Substitutions in a minibinder against an Avibacterium protein

The target was a muconolactone isomerase domain-containing protein from Avibacterium.

Target sequence: MSYFKLTRRLPIFSDVSLVIIDRIAKSEAQAKAYQQTRWRKAGEILTVAPMPERGFAVLIRGELGGFGKTWLYAVTQTEREAQKIAHHTAKAFPFLGVEIMPLNDMRLNSYFLTNETEGDK

Starting binder sequence: EEEEEEEEEFSKYEIKEALNLIFQIYENFIVDDDGKKLSKEEKLYIVKFILDQLEKFKKKTSNKDIDEFYRFFEELKKKYQ

Predicted complex (target, then binder):
Amino acid sequence: MSYFKLTRRLPIFSDVSLVIIDRIAKSEAQAKAYQQTRWRKAGEILTVAPMPERGFAVLIRGELGGFGKTWLYAVTQTEREAQKIAHHTAKAFPFLGVEIMPLNDMRLNSYFLTNETEGDK
Amino acid sequence: EEEEEEEEEFSKYEIKEALNLIFQIYENFIVDDDGKKLSKEEKLYIVKFILDQLEKFKKKTSNKDIDEFYRFFEELKKKYQ
């Protein structure tokens, strides 16, 4: 069984796009349905790609002035890859924390498509 | 001790990933909710770290996207000073 990564891509400069993981789906059909119905900004592309179920999520967490934000930054195949991202991020931006967890961690449920997200109830 | 690996700084994939991270930081802390919870000084703090990273890349490689990001955040720095 494979997971599917839904990624929003928005061109911003020359060859650079903003690339954000939007959702994770447990089936391709689920991902494709979401891709077809999800509202997008003008010029934004939503892509679907397979990813391993046994991967690792990299969450970025930042708190400044009592304001906190957490978001899913990356998904990697190995913990080593995730640790490299975490190290570089924390070194470059000391106000950020980085958390690594396997994709089956329940704290990630909000990033997965559900029957409600699909409209399938 | 804080010796950065210059070869990692030159990789095209690492530059692209770094620029994406930089823009996600901007989106989440400066743009999100009109940035109402962060003061001008706190935003300047974030922008200075972003510019510091961009300067490191500029010293190691010539890249049009790095230059565009640098110009954008330099203007933000002026705004928050």

All structures and binding effects described here were computed rather than measured.

The first mutant changed binder lysine 37 to arginine and was predicted to bind about as well as the baseline, the best design so far and initially the starting sequence. In this loop, lysine had only grazed target Phe67, whereas arginine rested against the ring. Elsewhere, binder Glu68 lost a hydrogen bond to target Ser14. The substitution was not kept.

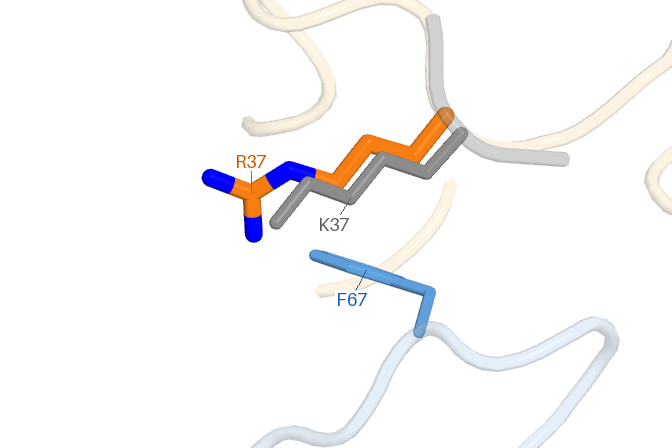
Lysine 37 to arginine beside target Phe67, with the old side chain in gray, the new one in orange and target residues in blue. Here and below, any dashes link polar atoms that lie close in one sampled model; the description keeps to bonds found in a majority of the models.

Changing aspartate 65 to arginine, in helix 4, lowered predicted binding relative to the baseline. Aspartate had hydrogen-bonded to the backbone of target Asp15 despite their like charges. Arginine formed a salt bridge with Asp15 and reached target Phe13, but the backbone bond disappeared, as did that between binder Glu68 and target Ser14. Charge pairing apparently did not offset these losses.

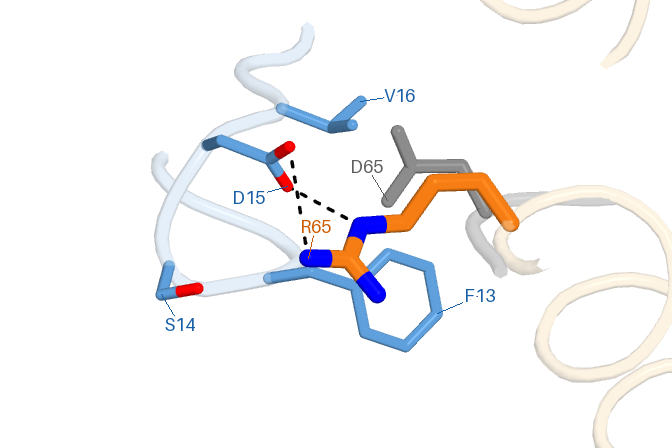
Aspartate 65 to arginine with target Phe13, Ser14, Asp15 and Val16, the old binder overlaid on the new pose.

The next mutant combined glutamate 42 to serine with glutamine 53 to methionine, both in helix 3. Against the baseline, its computed binding was weaker. The short serine touched target Phe67 but lacked glutamate's hydrogen bond to the backbone of target Gly65. Methionine stayed on target Phe93 and exchanged Ala92 for Phe95. Binder Ile25 and Phe29 both left target Leu96. The effects of the two substitutions could not be separated.

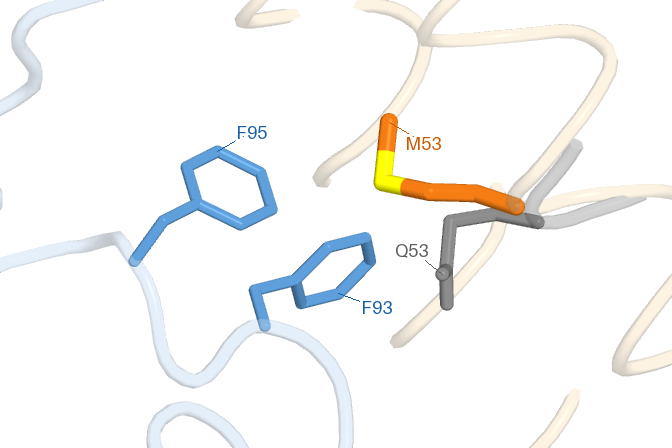
Glutamine 53 to methionine with target Phe93 and Phe95, the old binder overlaid on the new pose.

With glutamine 24 to asparagine, in helix 2, predicted binding moved upward. The shorter amide gave up contact with target Ile20 but kept the hydrogen bonds to target Trp71 and the Val19 backbone. Meanwhile, the backbone of binder Leu21 gained a hydrogen bond to target Tyr73, and binder Glu27 formed a salt bridge with target Arg8. Removing a methylene may have let the helix settle more snugly. This mutant became the baseline.

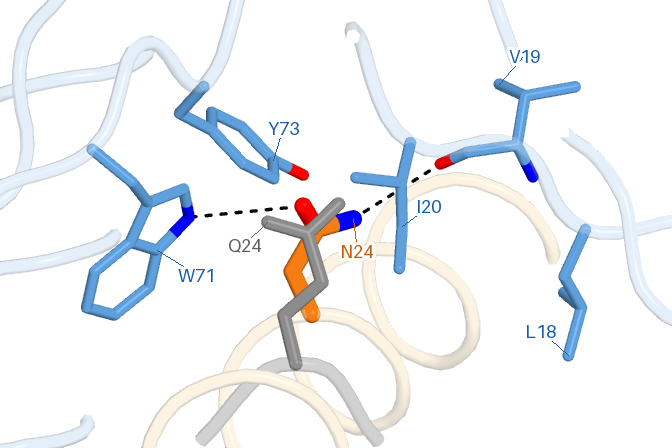
Glutamine 24 to asparagine with target Leu18, Val19, Ile20, Trp71 and Tyr73.

The mutant carrying lysine 16 to tyrosine, in helix 2, behaved in the model as a poorer binder than the baseline. Lysine had lightly brushed target Ser17, while tyrosine lay against target Val16. Binder Leu21 lost its backbone bond to target Tyr73, and binder Ile25 and Phe49 left target Leu96 and Phe93, respectively. The ring seemed to gain a peripheral contact at the expense of central ones.

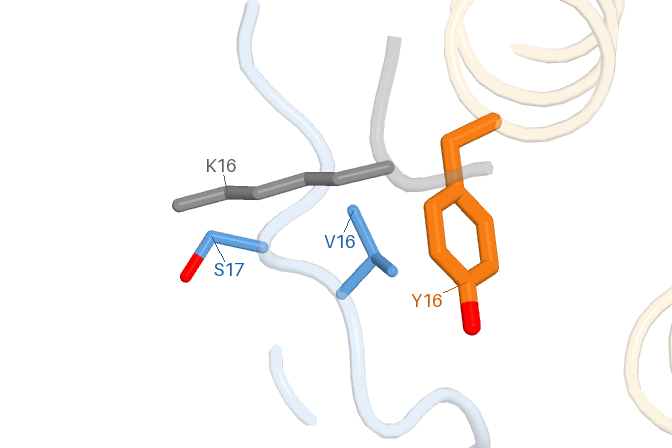
Lysine 16 to tyrosine with target Val16 and Ser17.

Substituting asparagine 28 to phenylalanine, also in helix 2, made the binder more potent than the baseline in the prediction. Asparagine had touched target Lys69 and Trp71, with a hydrogen bond from its backbone to Lys69. Phenylalanine left Lys69 and lay against target Ile20 and Trp71, a nonpolar surface that probably suited a ring better than an amide. Binder Lys16 also gained a salt bridge with target Asp15. The substitution was carried forward.

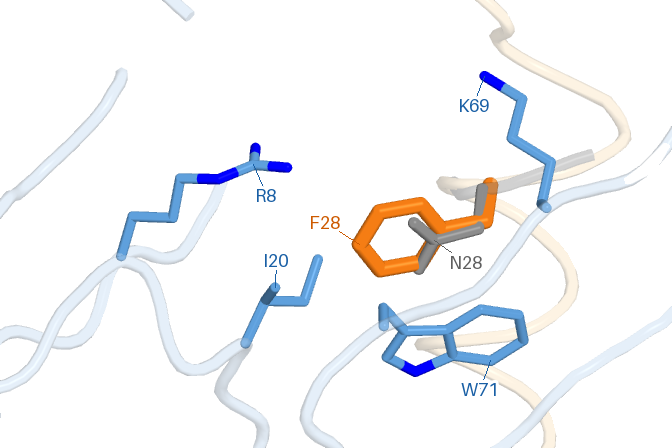
Asparagine 28 to phenylalanine with target Arg8, Ile20, Lys69 and Trp71.

Glutamate 17 to arginine, in helix 2, was paired with aspartate 33 to glutamate, in the following loop. Compared with the baseline, modelled binding was stronger. Arginine preserved the hydrogen bond from the binder backbone to target Tyr73, and its long side chain reached target Ile85. Glu33 maintained aspartate's salt bridge with target Lys41, and binder Ile25 gained contact with target Phe95. Neither substitution could be credited alone, and both entered the baseline.

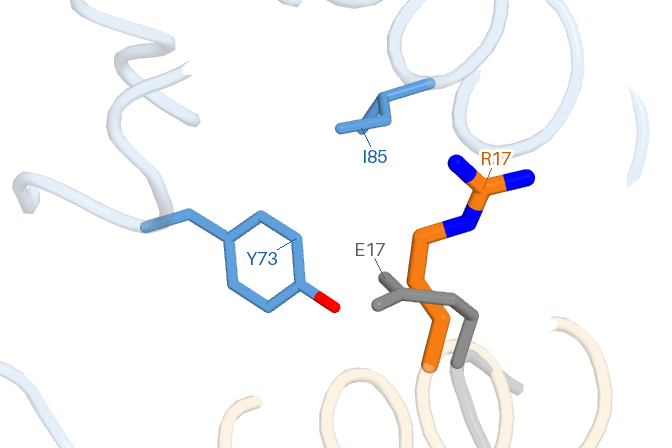
Glutamate 17 to arginine with target Tyr73 and Ile85.

For arginine 17 to phenylalanine together with glutamate 68 to glutamine, the predicted direction was downward. Phe17 contacted target Tyr73, Ile85, His88 and Thr89, but the backbones of binder residues 17 and 21 no longer bonded to Tyr73. In helix 4, Gln68 stayed against target Phe13 but lost glutamate's hydrogen bonds to target Ser14. The added packing apparently did not replace these polar links.

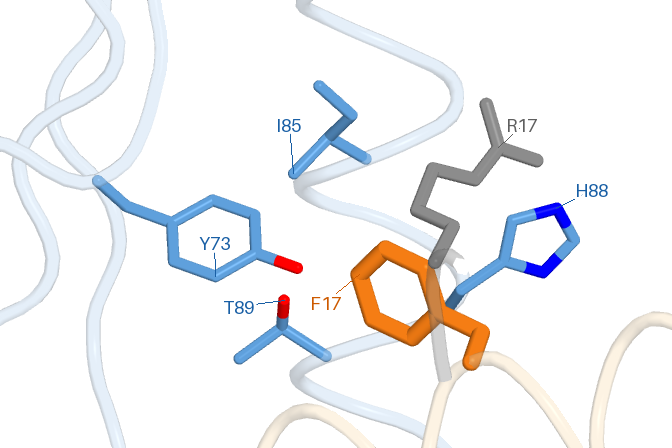
Arginine 17 to phenylalanine, from the double mutant, with target Tyr73, Ile85, His88 and Thr89.

Tested alone, arginine 17 to phenylalanine yielded a severely compromised binder in the prediction. The backbone bond to target Tyr73 and the contact with target Ile85 both survived, and the ring also leaned on Tyr73. However, the salt bridge between binder Lys16 and target Asp15 broke, and binder Phe29 left target Leu96. A rigid ring may fit here less easily than a flexible, charged chain, although the contacts did not explain why this mutant fared worse than the double.

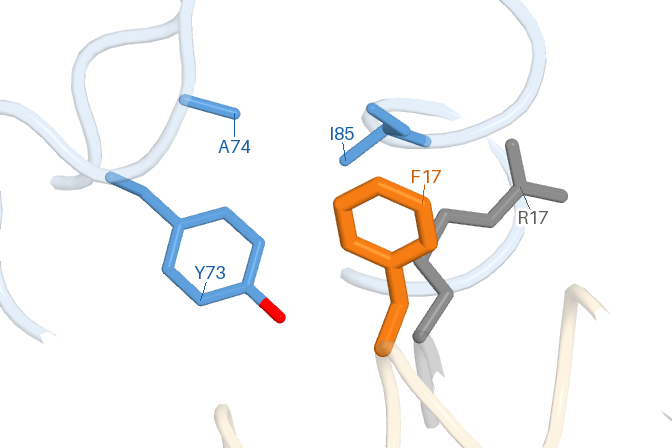
Arginine 17 to phenylalanine with target Tyr73, Ala74 and Ile85.

Changing leucine 21 to isoleucine, in helix 2, was predicted to leave the binder less potent than the baseline. Isoleucine retained leucine's contacts with target Tyr73, Thr89 and Phe93 and added Ile60, but the backbone bond to Tyr73 was lost. Binder Ile25 also withdrew from target Phe93 and Leu96. The altered side-chain shape may have disturbed how this neighbor sat.

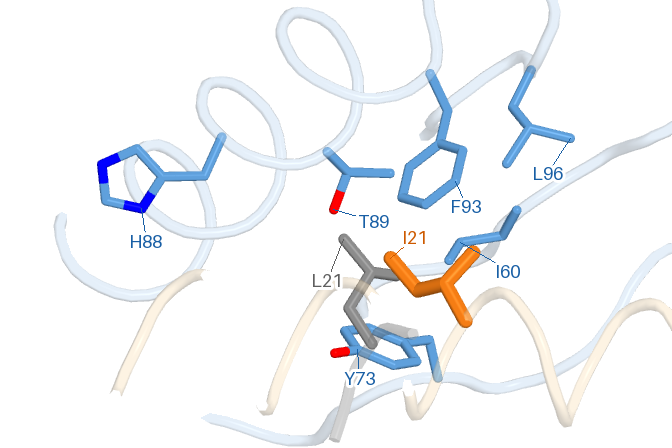
Leucine 21 to isoleucine with target Ile60, Tyr73, His88, Thr89, Phe93 and Leu96.

Isoleucine 25 to leucine, in helix 2, was combined with glutamate 68 to glutamine. Against the baseline, computed binding was much weaker. Leu25 remained on target Phe93 and Leu96 but traded Phe95 for Trp71, and Gln68 again made no hydrogen bonds to target Ser14. Binder Leu21 also lost its backbone bond to target Tyr73. This mutant alone could not show which substitution mattered more.

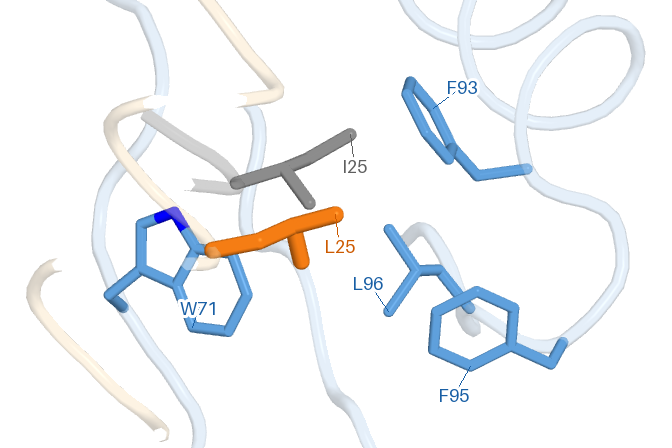
Isoleucine 25 to leucine, from the double mutant, with target Trp71, Phe93, Phe95 and Leu96.

With phenylalanine 72 to tyrosine, in helix 4, predicted binding moved sharply downward. Phenylalanine had rested against Ile12 and Phe13 in a target loop, whereas tyrosine held no lasting contact with the target. The salt bridge between binder Glu33 and target Lys41 also disappeared. The added hydroxyl was probably hard to accommodate against these nonpolar side chains.

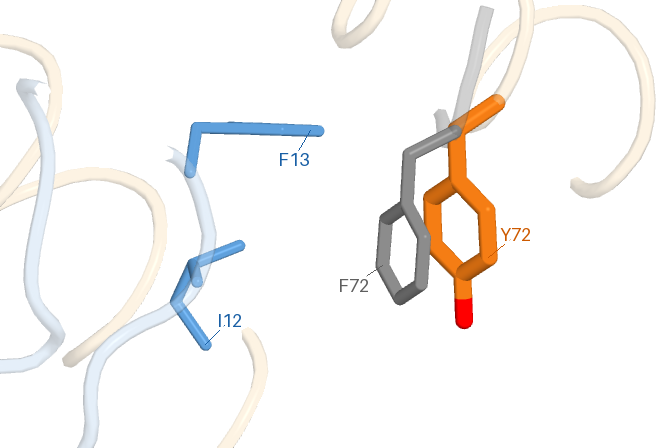
Phenylalanine 72 to tyrosine with target Ile12 and Phe13.

The mutant carrying arginine 17 to leucine and asparagine 24 to phenylalanine was modelled as a far poorer binder than the baseline. Its position on the target was too uncertain for new contacts to be read. Phenylalanine could not supply asparagine's side-chain hydrogen bonds to target Val19 and Trp71, and might crowd a site where a shorter amide had helped. Leucine at position 17, in place of the arginine that had touched target Ile85, could also have contributed.

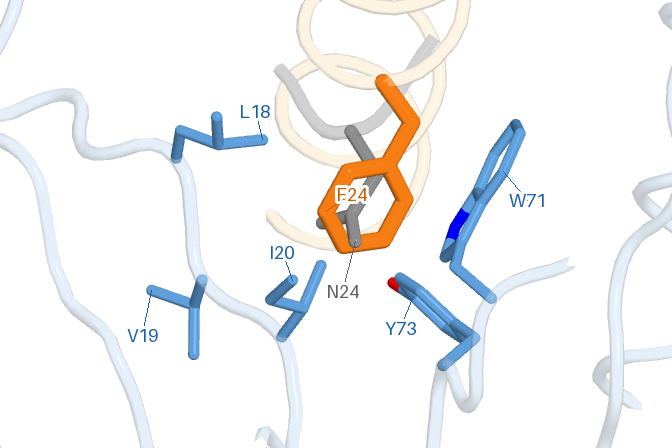
Asparagine 24 to phenylalanine with target Leu18, Val19, Ile20, Trp71 and Tyr73.

Lysine 60 to arginine, in helix 3, together with glutamate 68 to glutamine rendered the binder much less potent than the baseline in the prediction. Lysine had made no consistent target contact, while arginine sat near the like charge of target Lys91. Gln68 once more lacked the bonds to target Ser14, and the binder shifted on the target. Repulsion and lost hydrogen bonds were both plausible causes, but neither substitution was tested alone.

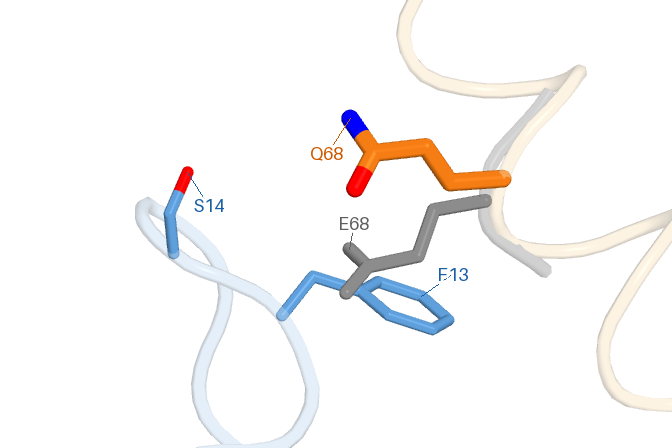
Glutamate 68 to glutamine with target Phe13 and Ser14, the old binder overlaid on the new pose.

Isoleucine 25 to leucine was then made by itself. Relative to the baseline, predicted binding was much weaker. Isoleucine had contacted target Phe93, Phe95 and Leu96, but leucine touched only Trp71, so this substitution was damaging even with binder Glu68 intact. Both Leu25 mutants lost target Phe95, suggesting that this hydrophobic patch depended on isoleucine's branching pattern.

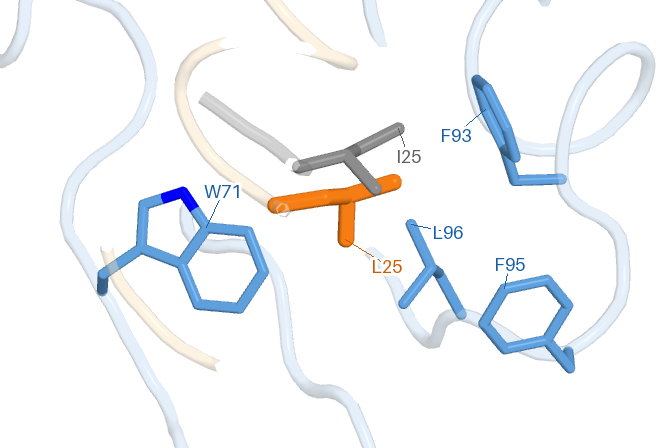
Isoleucine 25 to leucine with target Trp71, Phe93, Phe95 and Leu96.

For leucine 21 to methionine, the computed trend was downward. Methionine kept the backbone bond to target Tyr73 and the contact with Phe93, but left Thr89 and extended to Ile60 and Leu96. Binder Ile25 lost target Phe95, and binder Phe29 lost target Leu96. As with isoleucine, reaching target Ile60 seemed to come at a cost to neighboring contacts.

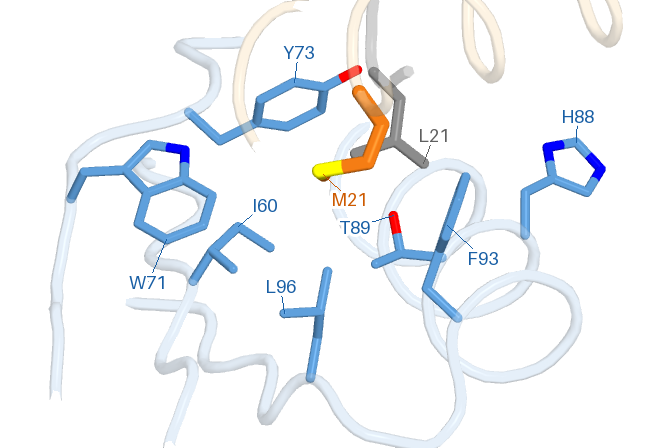
Leucine 21 to methionine with target Ile60, Trp71, Tyr73, His88, Thr89, Phe93 and Leu96.

The mutant combining leucine 21 to isoleucine with serine 62 to glutamine behaved as a compromised binder in the model. Neither serine nor glutamine at loop position 62 engaged the target steadily. Ile21 again lost the backbone bond to target Tyr73, and binder Ile25 again left target Phe93 and Leu96. The result resembled that of Ile21 alone, with no evident rescue by Gln62.

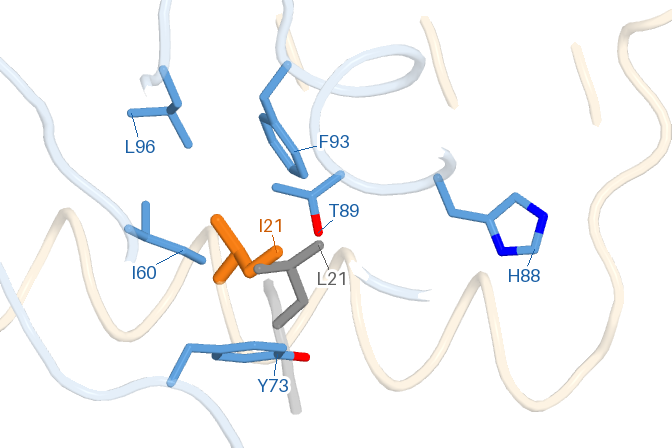
Leucine 21 to isoleucine, from the double mutant, with target Ile60, Tyr73, His88, Thr89, Phe93 and Leu96.

Arginine 17 to phenylalanine together with phenylalanine 69 to leucine was predicted to make the binder far less potent than the baseline. Phe17 touched target Tyr73 and His88 but lost Ile85 and the backbone bond to Tyr73. In helix 4, the smaller Leu69 kept target Phe13 but no longer reached Leu18. Because Phe17 alone had caused a large predicted loss, the effect of Leu69 remained uncertain.

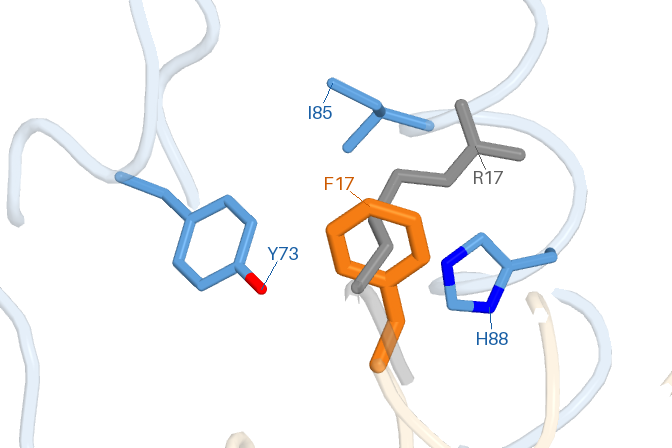
Arginine 17 to phenylalanine, from the mutant also carrying Leu69, with target Tyr73, Ile85 and His88.

The best design carried glutamate 17 to arginine, glutamine 24 to asparagine, asparagine 28 to phenylalanine and aspartate 33 to glutamate. It was predicted to bind far better than the starting design, with a confidently modelled interface.

Final binder sequence: EEEEEEEEEFSKYEIKRALNLIFNIYEFFIVDEDGKKLSKEEKLYIVKFILDQLEKFKKKTSNKDIDEFYRFFEELKKKYQ

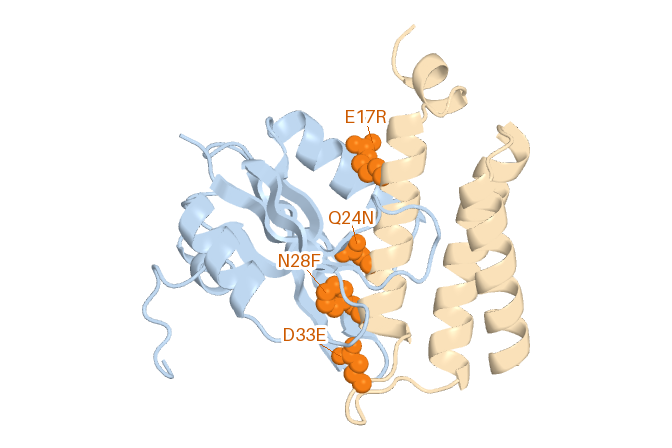
The final complex, with the target in pale blue, the binder in pale orange and side chains that differ from the start as orange spheres.

Overall, the predictions favored an interface centered on binder helix 2. They preferred leucine at position 21 against target Tyr73, Thr89 and Phe93, a short amide at 24 bonding to target Val19 and Trp71, isoleucine at 25 against target Phe93, Phe95 and Leu96, and phenylalanine at 28 against target Ile20 and Trp71. Arg17 and Glu33 were favored as a pair. Binder Tyr45, Ile46 and Phe49 in helix 3 also covered target Phe95, though they were never varied. In helix 4, phenylalanine was favored at 72 against target Ile12 and Phe13, and probably glutamate at 68 for its bonds to target Ser14.

The predictions disfavored aromatic rings at binder positions 16 and 17, arginine at 65, a hydroxyl on the ring at 72, and even conservative hydrophobic exchanges at 21 and 25. They favored preserving the existing hydrogen bonds and close hydrophobic fit over adding contacts that displaced them.